Mutating a minibinder against a NusA N-terminal domain-containing protein

The target was a NusA N-terminal domain-containing protein from Rhodobacterales, possibly a single domain of it.

Target sequence: MSFQNFTETLTAKAKSLDITIHDLLVEIEREIISETQENYGSQYEYRVKINQDKGRLQLAQVLEVIEFVTDPNRQLSLDKAISLDPTLKVGDLVANQIEPIIPNTAQKYFEFQQLKIENLKINEL

Starting minibinder: MLERAYRVESEEFGTAILEVYRRPETGRLYYILRYREHVYLFFQDPETGKWVGVGRPKNEEERELFQRIQFLFQDVMDVLRAMQ

Predicted starting complex, target first:
């Protein structure tokens, strides 16, 4: 039920705007990035992915490991990095999964969870 | 040591290998994703349960690759979890 509602909502909205579903998703991604920048700061690196089949949103904050942090929005101290994993060292890049910030204009598209990505094949060796 | 290995095929990346290891000291799992000549480390933050990915990019192209491929890892884990 919830998956059908997401697809129906996207289809109806794309039709009302006279654009493709692909173009609509690009616009929603841009809105999410903009809202994320407003709440976490525009100087951060973000990556967003929308799984349109299931309505899943993925967001990560990217940090560099450094000995003396001068910008905690882009940097992770070596001490904290080592507490996460002892093999981390200065210069490593760390991607932390974070909770997405969904703008009000897009919130109805993300009222349900998705667990599967099309075209992904996994075989145990 | 190595507990499991998977061949992962995706439209965006083609073939990658995911290896699952266990740290003997803590019993916690960690994951190595191998893609072409690149190797990435993943684990769950023990306090938050969120995924953490680690890369060592040498240039802007490799930095972009790291940012894209960490989402592949999350998708792979979602699929593996759903197969249980």
């Amino acid at each position: 039920m919830s998956f059908q509602n997401f697809t129906e909502t996207l289809t109806a909205k794309a039709k009302s705007l006279d654009i493709t579903i692909h173009d609509l998703l690009v616009e929603i991604e841009r809105e999410i990035i903009s809202e994320t920048q407003e709440n976490y700061g525009s100087q951060y690196e973000y990556r967003v992915k929308i799984n349109q089949d299931k309505g899943r949103l993925q967001l990560a904050q990217v940090l560099e490991v450094i000995e003396f942090v001068t910008d905690p929005n882009r940097q992770l101290s070596l001490d904290k990095a080592i507490s996460l994993d002892p093999t981390l060292k200065v210069g490593d890049l760390v991607a932390n999964q974070i909770e997405p910030i969904i703008p009000n204009t897009a919130q109805k598209y993300f009222e349900f969870q998705q667990l599967k990505i099309e075209n992904l094949k996994i075989n145990e060796l | 040591m190595l507990e499991r290995a998977y061949r992962v095929e995706s439209e965006e990346f083609g073939t990658a290998i995911l290896e699952v290891y266990r740290r003997p000291e803590t019993g916690r799992l960690y994951y190595i994703l191998r893609y072409r000549e690149h190797v990435y480390l993943f684990f769950q933050d023990p306090e938050t349960g969120k995924w953490v990915g680690v890369g060592r990019p040498k240039n802007e192209e490799e930095r972009e690759l790291f940012q894209r491929i960490q989402f592949l890892f999350q998708d792979v884990m979602d699929v593996l979890r759903a197969m249980q």

All structures and effects on binding below are a model's plausible estimates, computed rather than measured.

The first round changed K to Q at position 50, and the prediction hardly moved. In the binder's fifth strand, K50 had rested against the target's Q97 and E99, forming a salt bridge with the latter. Neutral glutamine only grazed Q97, suggesting that this charge pair contributed little. The starting design remained the incumbent, the best so far.

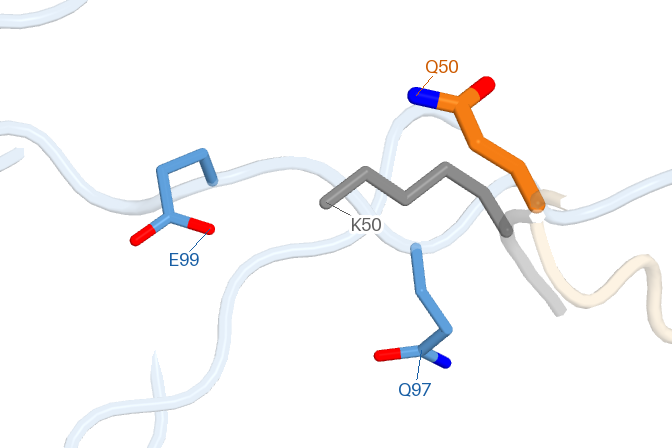
K to Q at position 50 beside target Q97 and E99, with the old side chain gray, the new one orange and the target's residues blue. Each close-up shows one of several predicted models, with close polar atoms joined by dashes; the text follows the consensus of the predictions, so the two can differ.

Q to A at position 70 brought a predicted gain and was carried forward. Glutamine on the binder's helix had pressed against the target's A95, which alanine scarcely reached. The reduced contact does not explain the gain, though alanine favors helices and spares the cost of confining a flexible polar side chain.

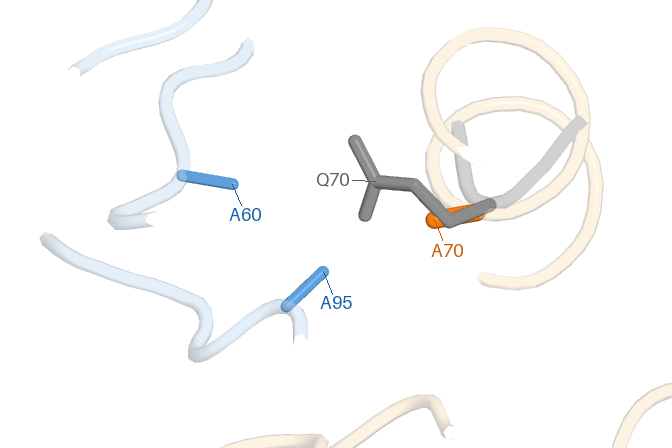
Q to A at position 70, with target A60 and A95.

Y to F at position 6, together with L to K at position 41, came out behind in the prediction. In the binder's first strand, phenylalanine kept tyrosine's contacts with the target's I122, N123 and E124. In the fourth strand, lysine replaced a marginal leucine contact with a salt bridge to target D85 and a hydrogen bond to T87. Stripping water from the new charge may have cost more than those bonds repaid, but neither mutation was tested alone.

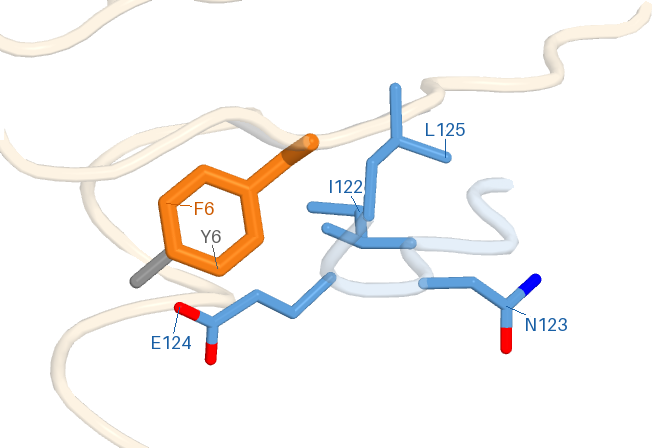
Y to F at position 6, with target I122, N123, E124 and L125.

The next round paired E to Q at position 11 with W to Y at position 51, leaving predicted affinity about level. The binder's loop residue 11 still hydrogen-bonded to the target's N119. Tyrosine lost tryptophan's packing against target Q97 but kept the backbone hydrogen bonds, which may have mattered more than ring size. The pair was not adopted.

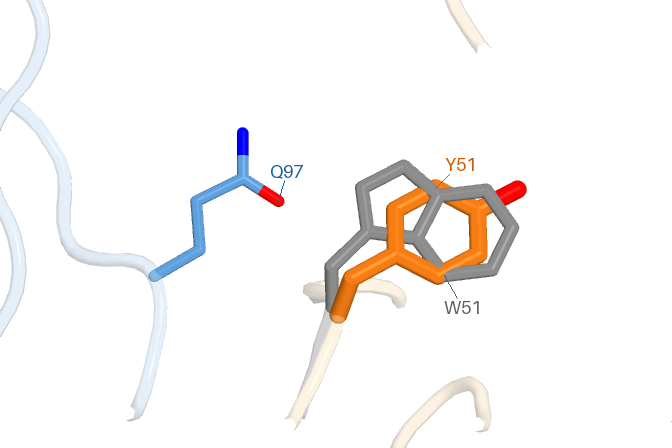
W to Y at position 51, with target Q97.

With D to Y at position 75, the design was a far poorer predicted binder. The helical aspartate had formed a salt bridge with the target's R56, hydrogen-bonded to Q58 and touched I117. The tyrosine variant could not be placed reliably on the target, so its contacts were unknown. A bulky ring may simply not have fitted there.

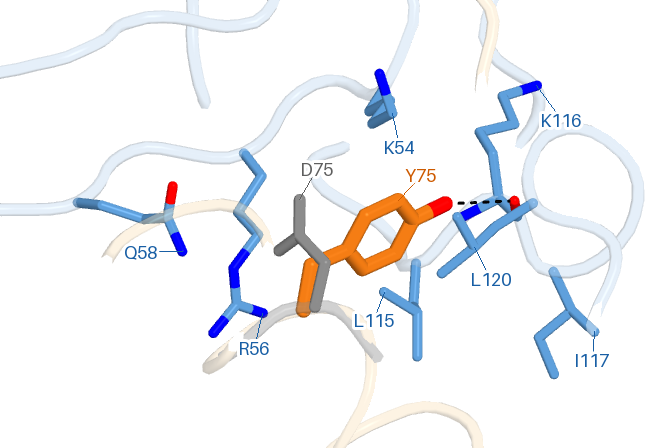
D to Y at position 75, with target residues including R56, Q58 and I117.

L to E at position 72 produced no clear predicted change and was set aside. The binder's helical leucine had only brushed the target's L120, and glutamate remained at a similar remove from K49, K54 and L120. Nearby, binder D75 gained a salt bridge to target K54 but lost its hydrogen bond to Q58, one of several shifts that may have offset each other.

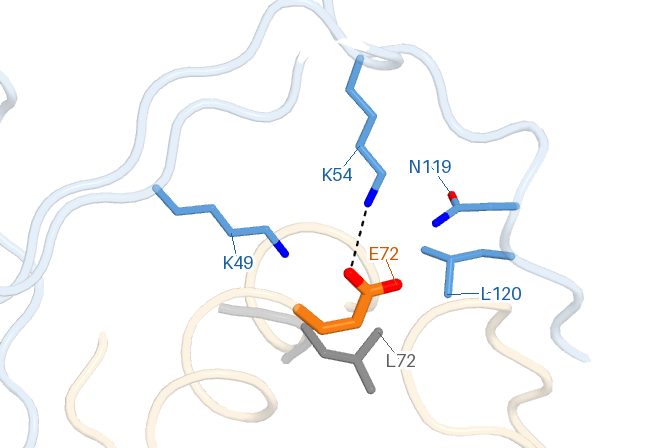
L to E at position 72, with target K49, K54, N119 and L120.

Predicted affinity was lower after D to S at position 75. Serine hydrogen-bonded to the target's R56 and Q58 and lay against E118, but the salt bridge and the contact with I117 were gone. The setback was milder than with tyrosine, consistent with a site that accommodated small residues more easily. Aspartate stayed.

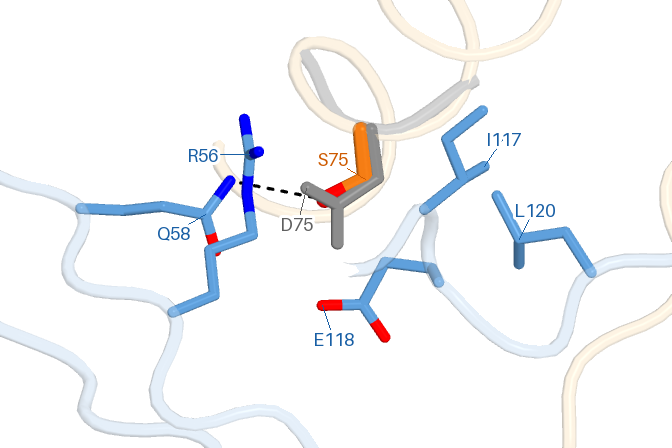
D to S at position 75, with target R56, Q58, I117, E118 and L120.

D to H at position 45 and Q to I at position 67 together gave a large predicted gain, and both entered the incumbent. In the binder's fourth strand, histidine settled against the target's L84, which aspartate had hardly reached. On the helix, isoleucine met target R47 and V62, as glutamine had. A ring suits a leucine neighbor better than a carboxylate does, and isoleucine can cover valine and the hydrocarbon stem of arginine. Better nonpolar packing was thus a plausible cause, although the credit could not be divided.

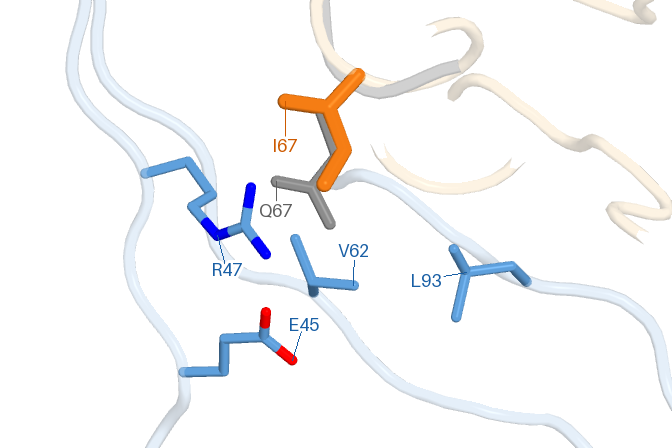
Q to I at position 67, with target E45, R47, V62 and L93.

On this new background, D to A at position 75 finished roughly even in the prediction and was not kept. Alanine touched the target's E118 and gave up aspartate's contacts with R56, Q58 and I117. The salt bridge was therefore dispensable here, so its loss alone was a doubtful explanation for the serine result. Alanine's greater preference for helices, or the stronger background, may have made the difference.

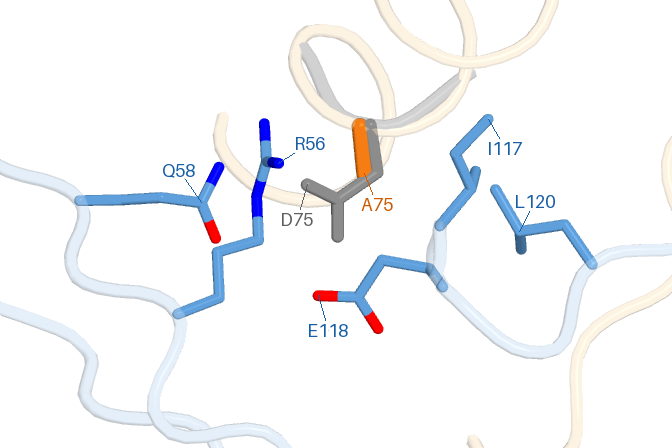
D to A at position 75, with target R56, Q58, I117, E118 and L120.

A to V at position 5 made no appreciable difference to predicted binding, and alanine remained. Both residues, in the binder's first strand, lay against the target's L125 and hydrogen-bonded to it backbone to backbone. Such pairing does not require a particular side chain, and valine's extra carbons apparently added little.

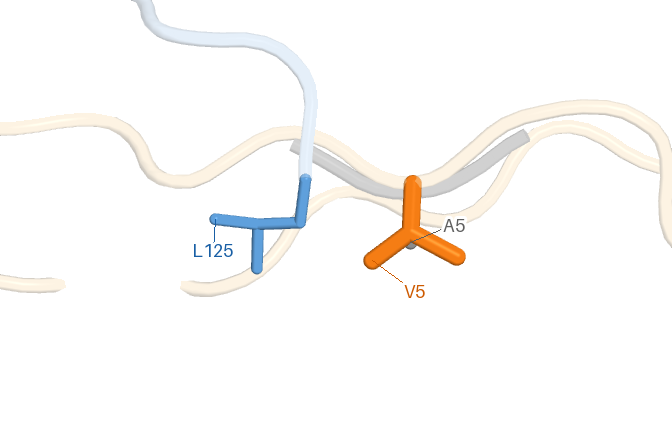
A to V at position 5, with target L125.

V to T at position 52 was likewise neutral in the prediction. Valine in the binder's fifth strand had only skirted the target's V94, A95 and N96, whereas threonine, similar in shape, made a hydrogen bond to N96. That bond may merely have replaced one with water. The incumbent stood.

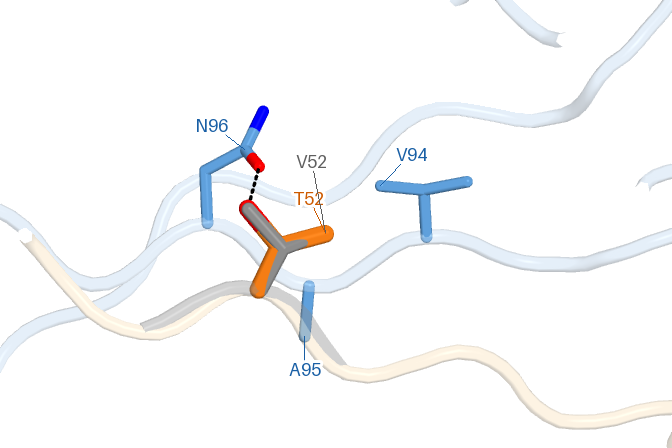
V to T at position 52, with target V94, A95 and N96.

After P to E at position 46, predicted affinity was much the same. The binder's loop proline had leaned on the target's L84. Glutamate found no lasting partner, and binder H45 also lost its contact with L84. This hinted that covering L84 was not essential, and that isoleucine 67 may have supplied much of the earlier gain. Proline was retained.

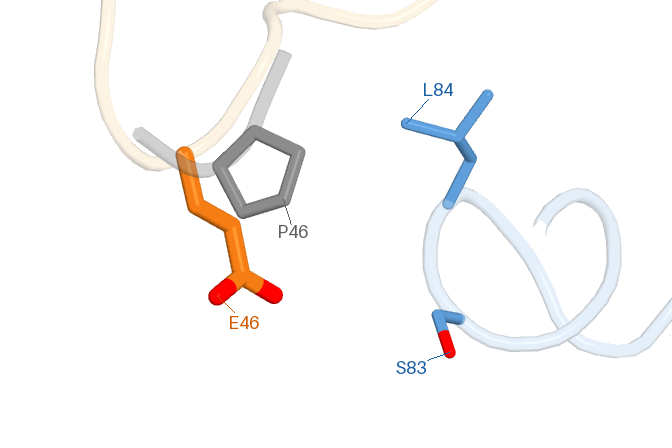
P to E at position 46, with target S83 and L84.

D to E at position 78 was predicted to stabilize the complex and joined the incumbent. The helical aspartate had formed a salt bridge with the target's R56. Glutamate, one carbon longer, lay against I117 instead, while binder V76 gained contact with target L120. Closer nonpolar packing and glutamate's greater helix propensity may have outweighed the lost charge pair.

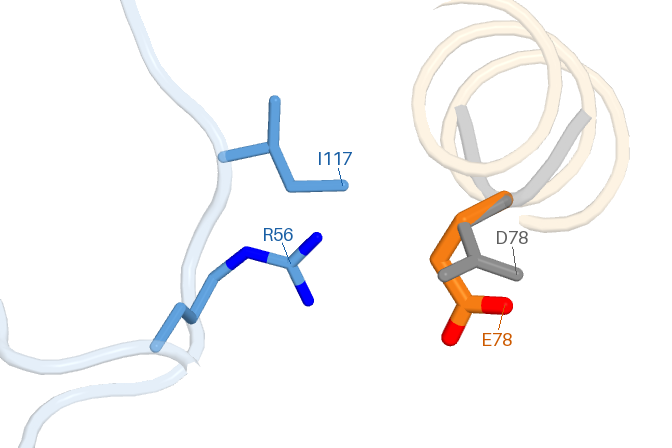
D to E at position 78, with target R56 and I117.

E to M at position 11 came out neither ahead nor behind in the prediction, so glutamate stayed. Methionine rested on the target's N119, which glutamate barely reached in this incumbent. A nonpolar chain has little to gain from a polar amide, and, like the earlier glutamine, it suggested a permissive position in the binder's loop.

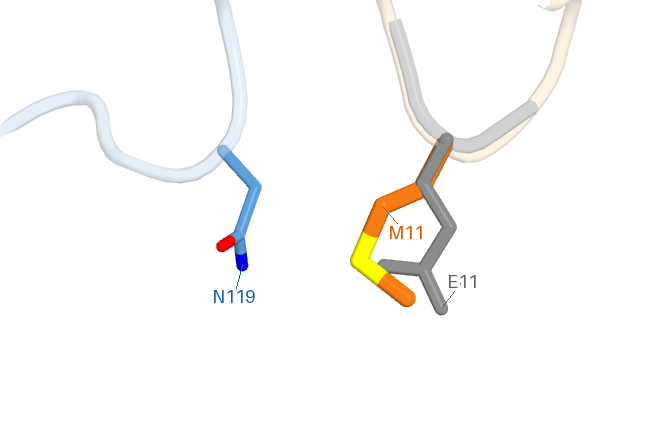
E to M at position 11, with target N119.

Changing E to D at position 9 left predicted binding essentially unaltered and was not adopted. This residue in the binder's first strand held the target's K121 through a hydrogen bond between backbones. Shortening the side chain preserved that bond, which probably explained the indifference.

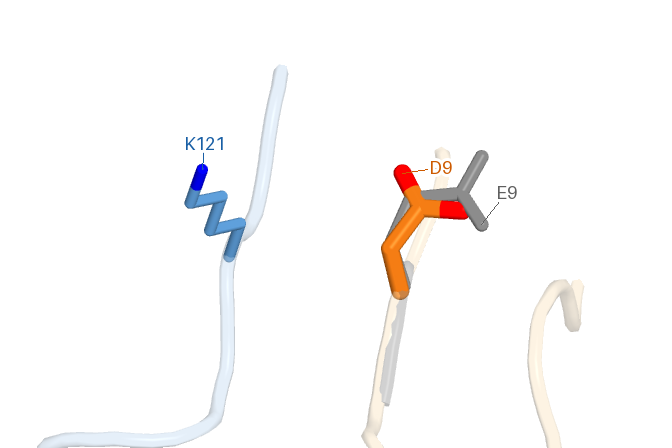
E to D at position 9, with target K121.

V to L at position 76 resulted in a predicted loss. Valine on the binder's helix had fitted against both L120 and I122 of the target, but leucine kept only I122. Binder M83 gained contact with I122, while I67 lost target V62. The longer side chain may have nudged the helix out of place, implying that shape mattered as well as hydrophobicity. Valine was kept.

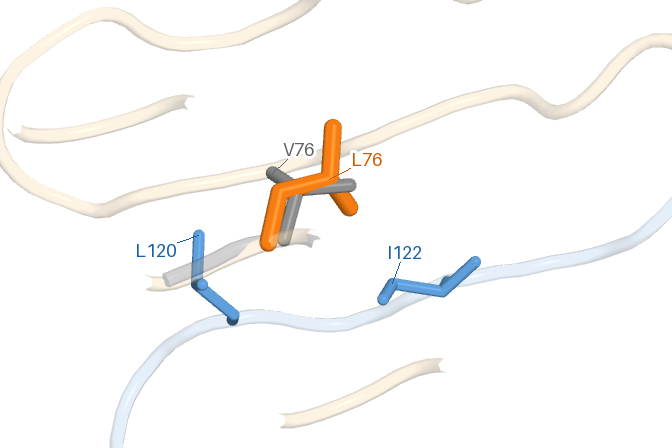
V to L at position 76, with target L120 and I122.

I to E at position 17, combined with A to T at position 70, roughly matched the incumbent in the prediction without displacing it. Glutamate in the binder's second strand lost isoleucine's contact with the target's L125, while threonine restored contact with target A95. The effects may both have been small, or may have cancelled.

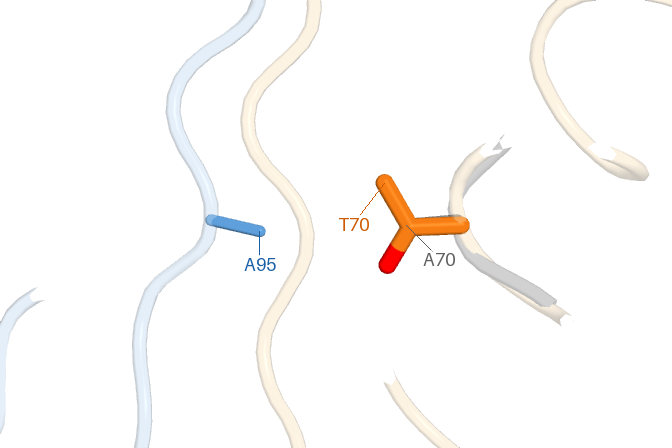
A to T at position 70, with target A95.

L to D at position 72 was predicted to destabilize the complex and was discarded. Where leucine had merely grazed the target's L120, aspartate formed a salt bridge with K49. However, binder D75 lost its contacts with target Q58 and I117, and binder V76 lost I122. Since glutamate had been tolerated on an earlier background, charge alone was an unlikely cause. Aspartate's shorter reach and poorer fit in helices may have disturbed the neighboring packing.

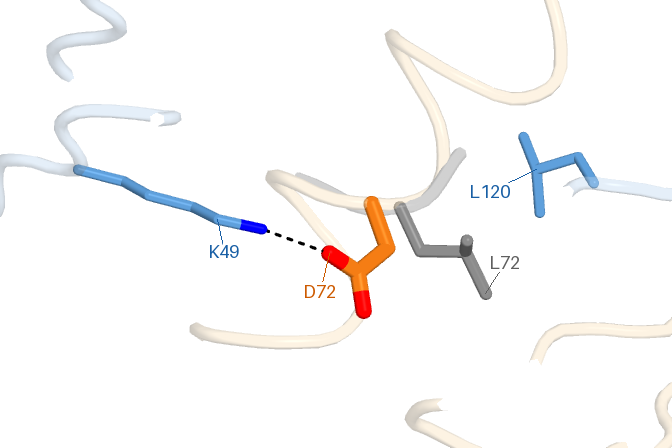
L to D at position 72, with target K49 and L120.

The best design overall carried D to H at position 45, Q to I at position 67, Q to A at position 70 and D to E at position 78. It was a far better predicted binder than the starting design, with a confidently modelled interface.

Final sequence: MLERAYRVESEEFGTAILEVYRRPETGRLYYILRYREHVYLFFQHPETGKWVGVGRPKNEEERELFIRIAFLFQDVMEVLRAMQ

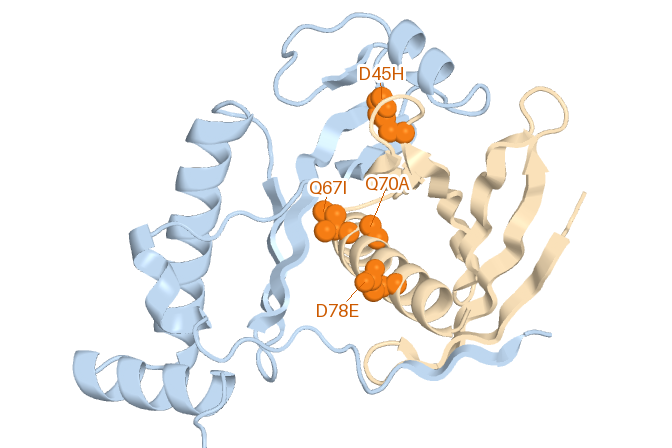
The whole final complex, with the target pale blue, the binder pale orange and the side chains that differ from the start as orange spheres.

Against this target, the predictions favored a well-seated helix supported by backbone pairing. Binder positions 5, 7 and 9 paired with target L125, N123 and K121, and positions 51, 53 and 55 with Q97, A95 and L93. The conservative side-chain changes tried among these positions were tolerated, as were changes at 11, 50 and 52.

Along the helix, the predictions favored isoleucine at 67 against target R47 and V62 (tested together with histidine at 45, beside L84), alanine over glutamine at 70, valine over leucine at 76 against L120 and I122, and glutamate over aspartate at 78 beside I117. Position 75 did best with aspartate or alanine. Binder F66, F71, V79 and L80 supplied further nonpolar contact, though none was varied.

The predictions argued against tyrosine at 75 most strongly, and also against serine there, aspartate at 72, and the combination of phenylalanine at 6 with lysine at 41. New salt bridges and hydrogen bonds did not reliably raise predicted affinity, and side chains that fitted the target's nonpolar surface and suited the helix appeared the better choice.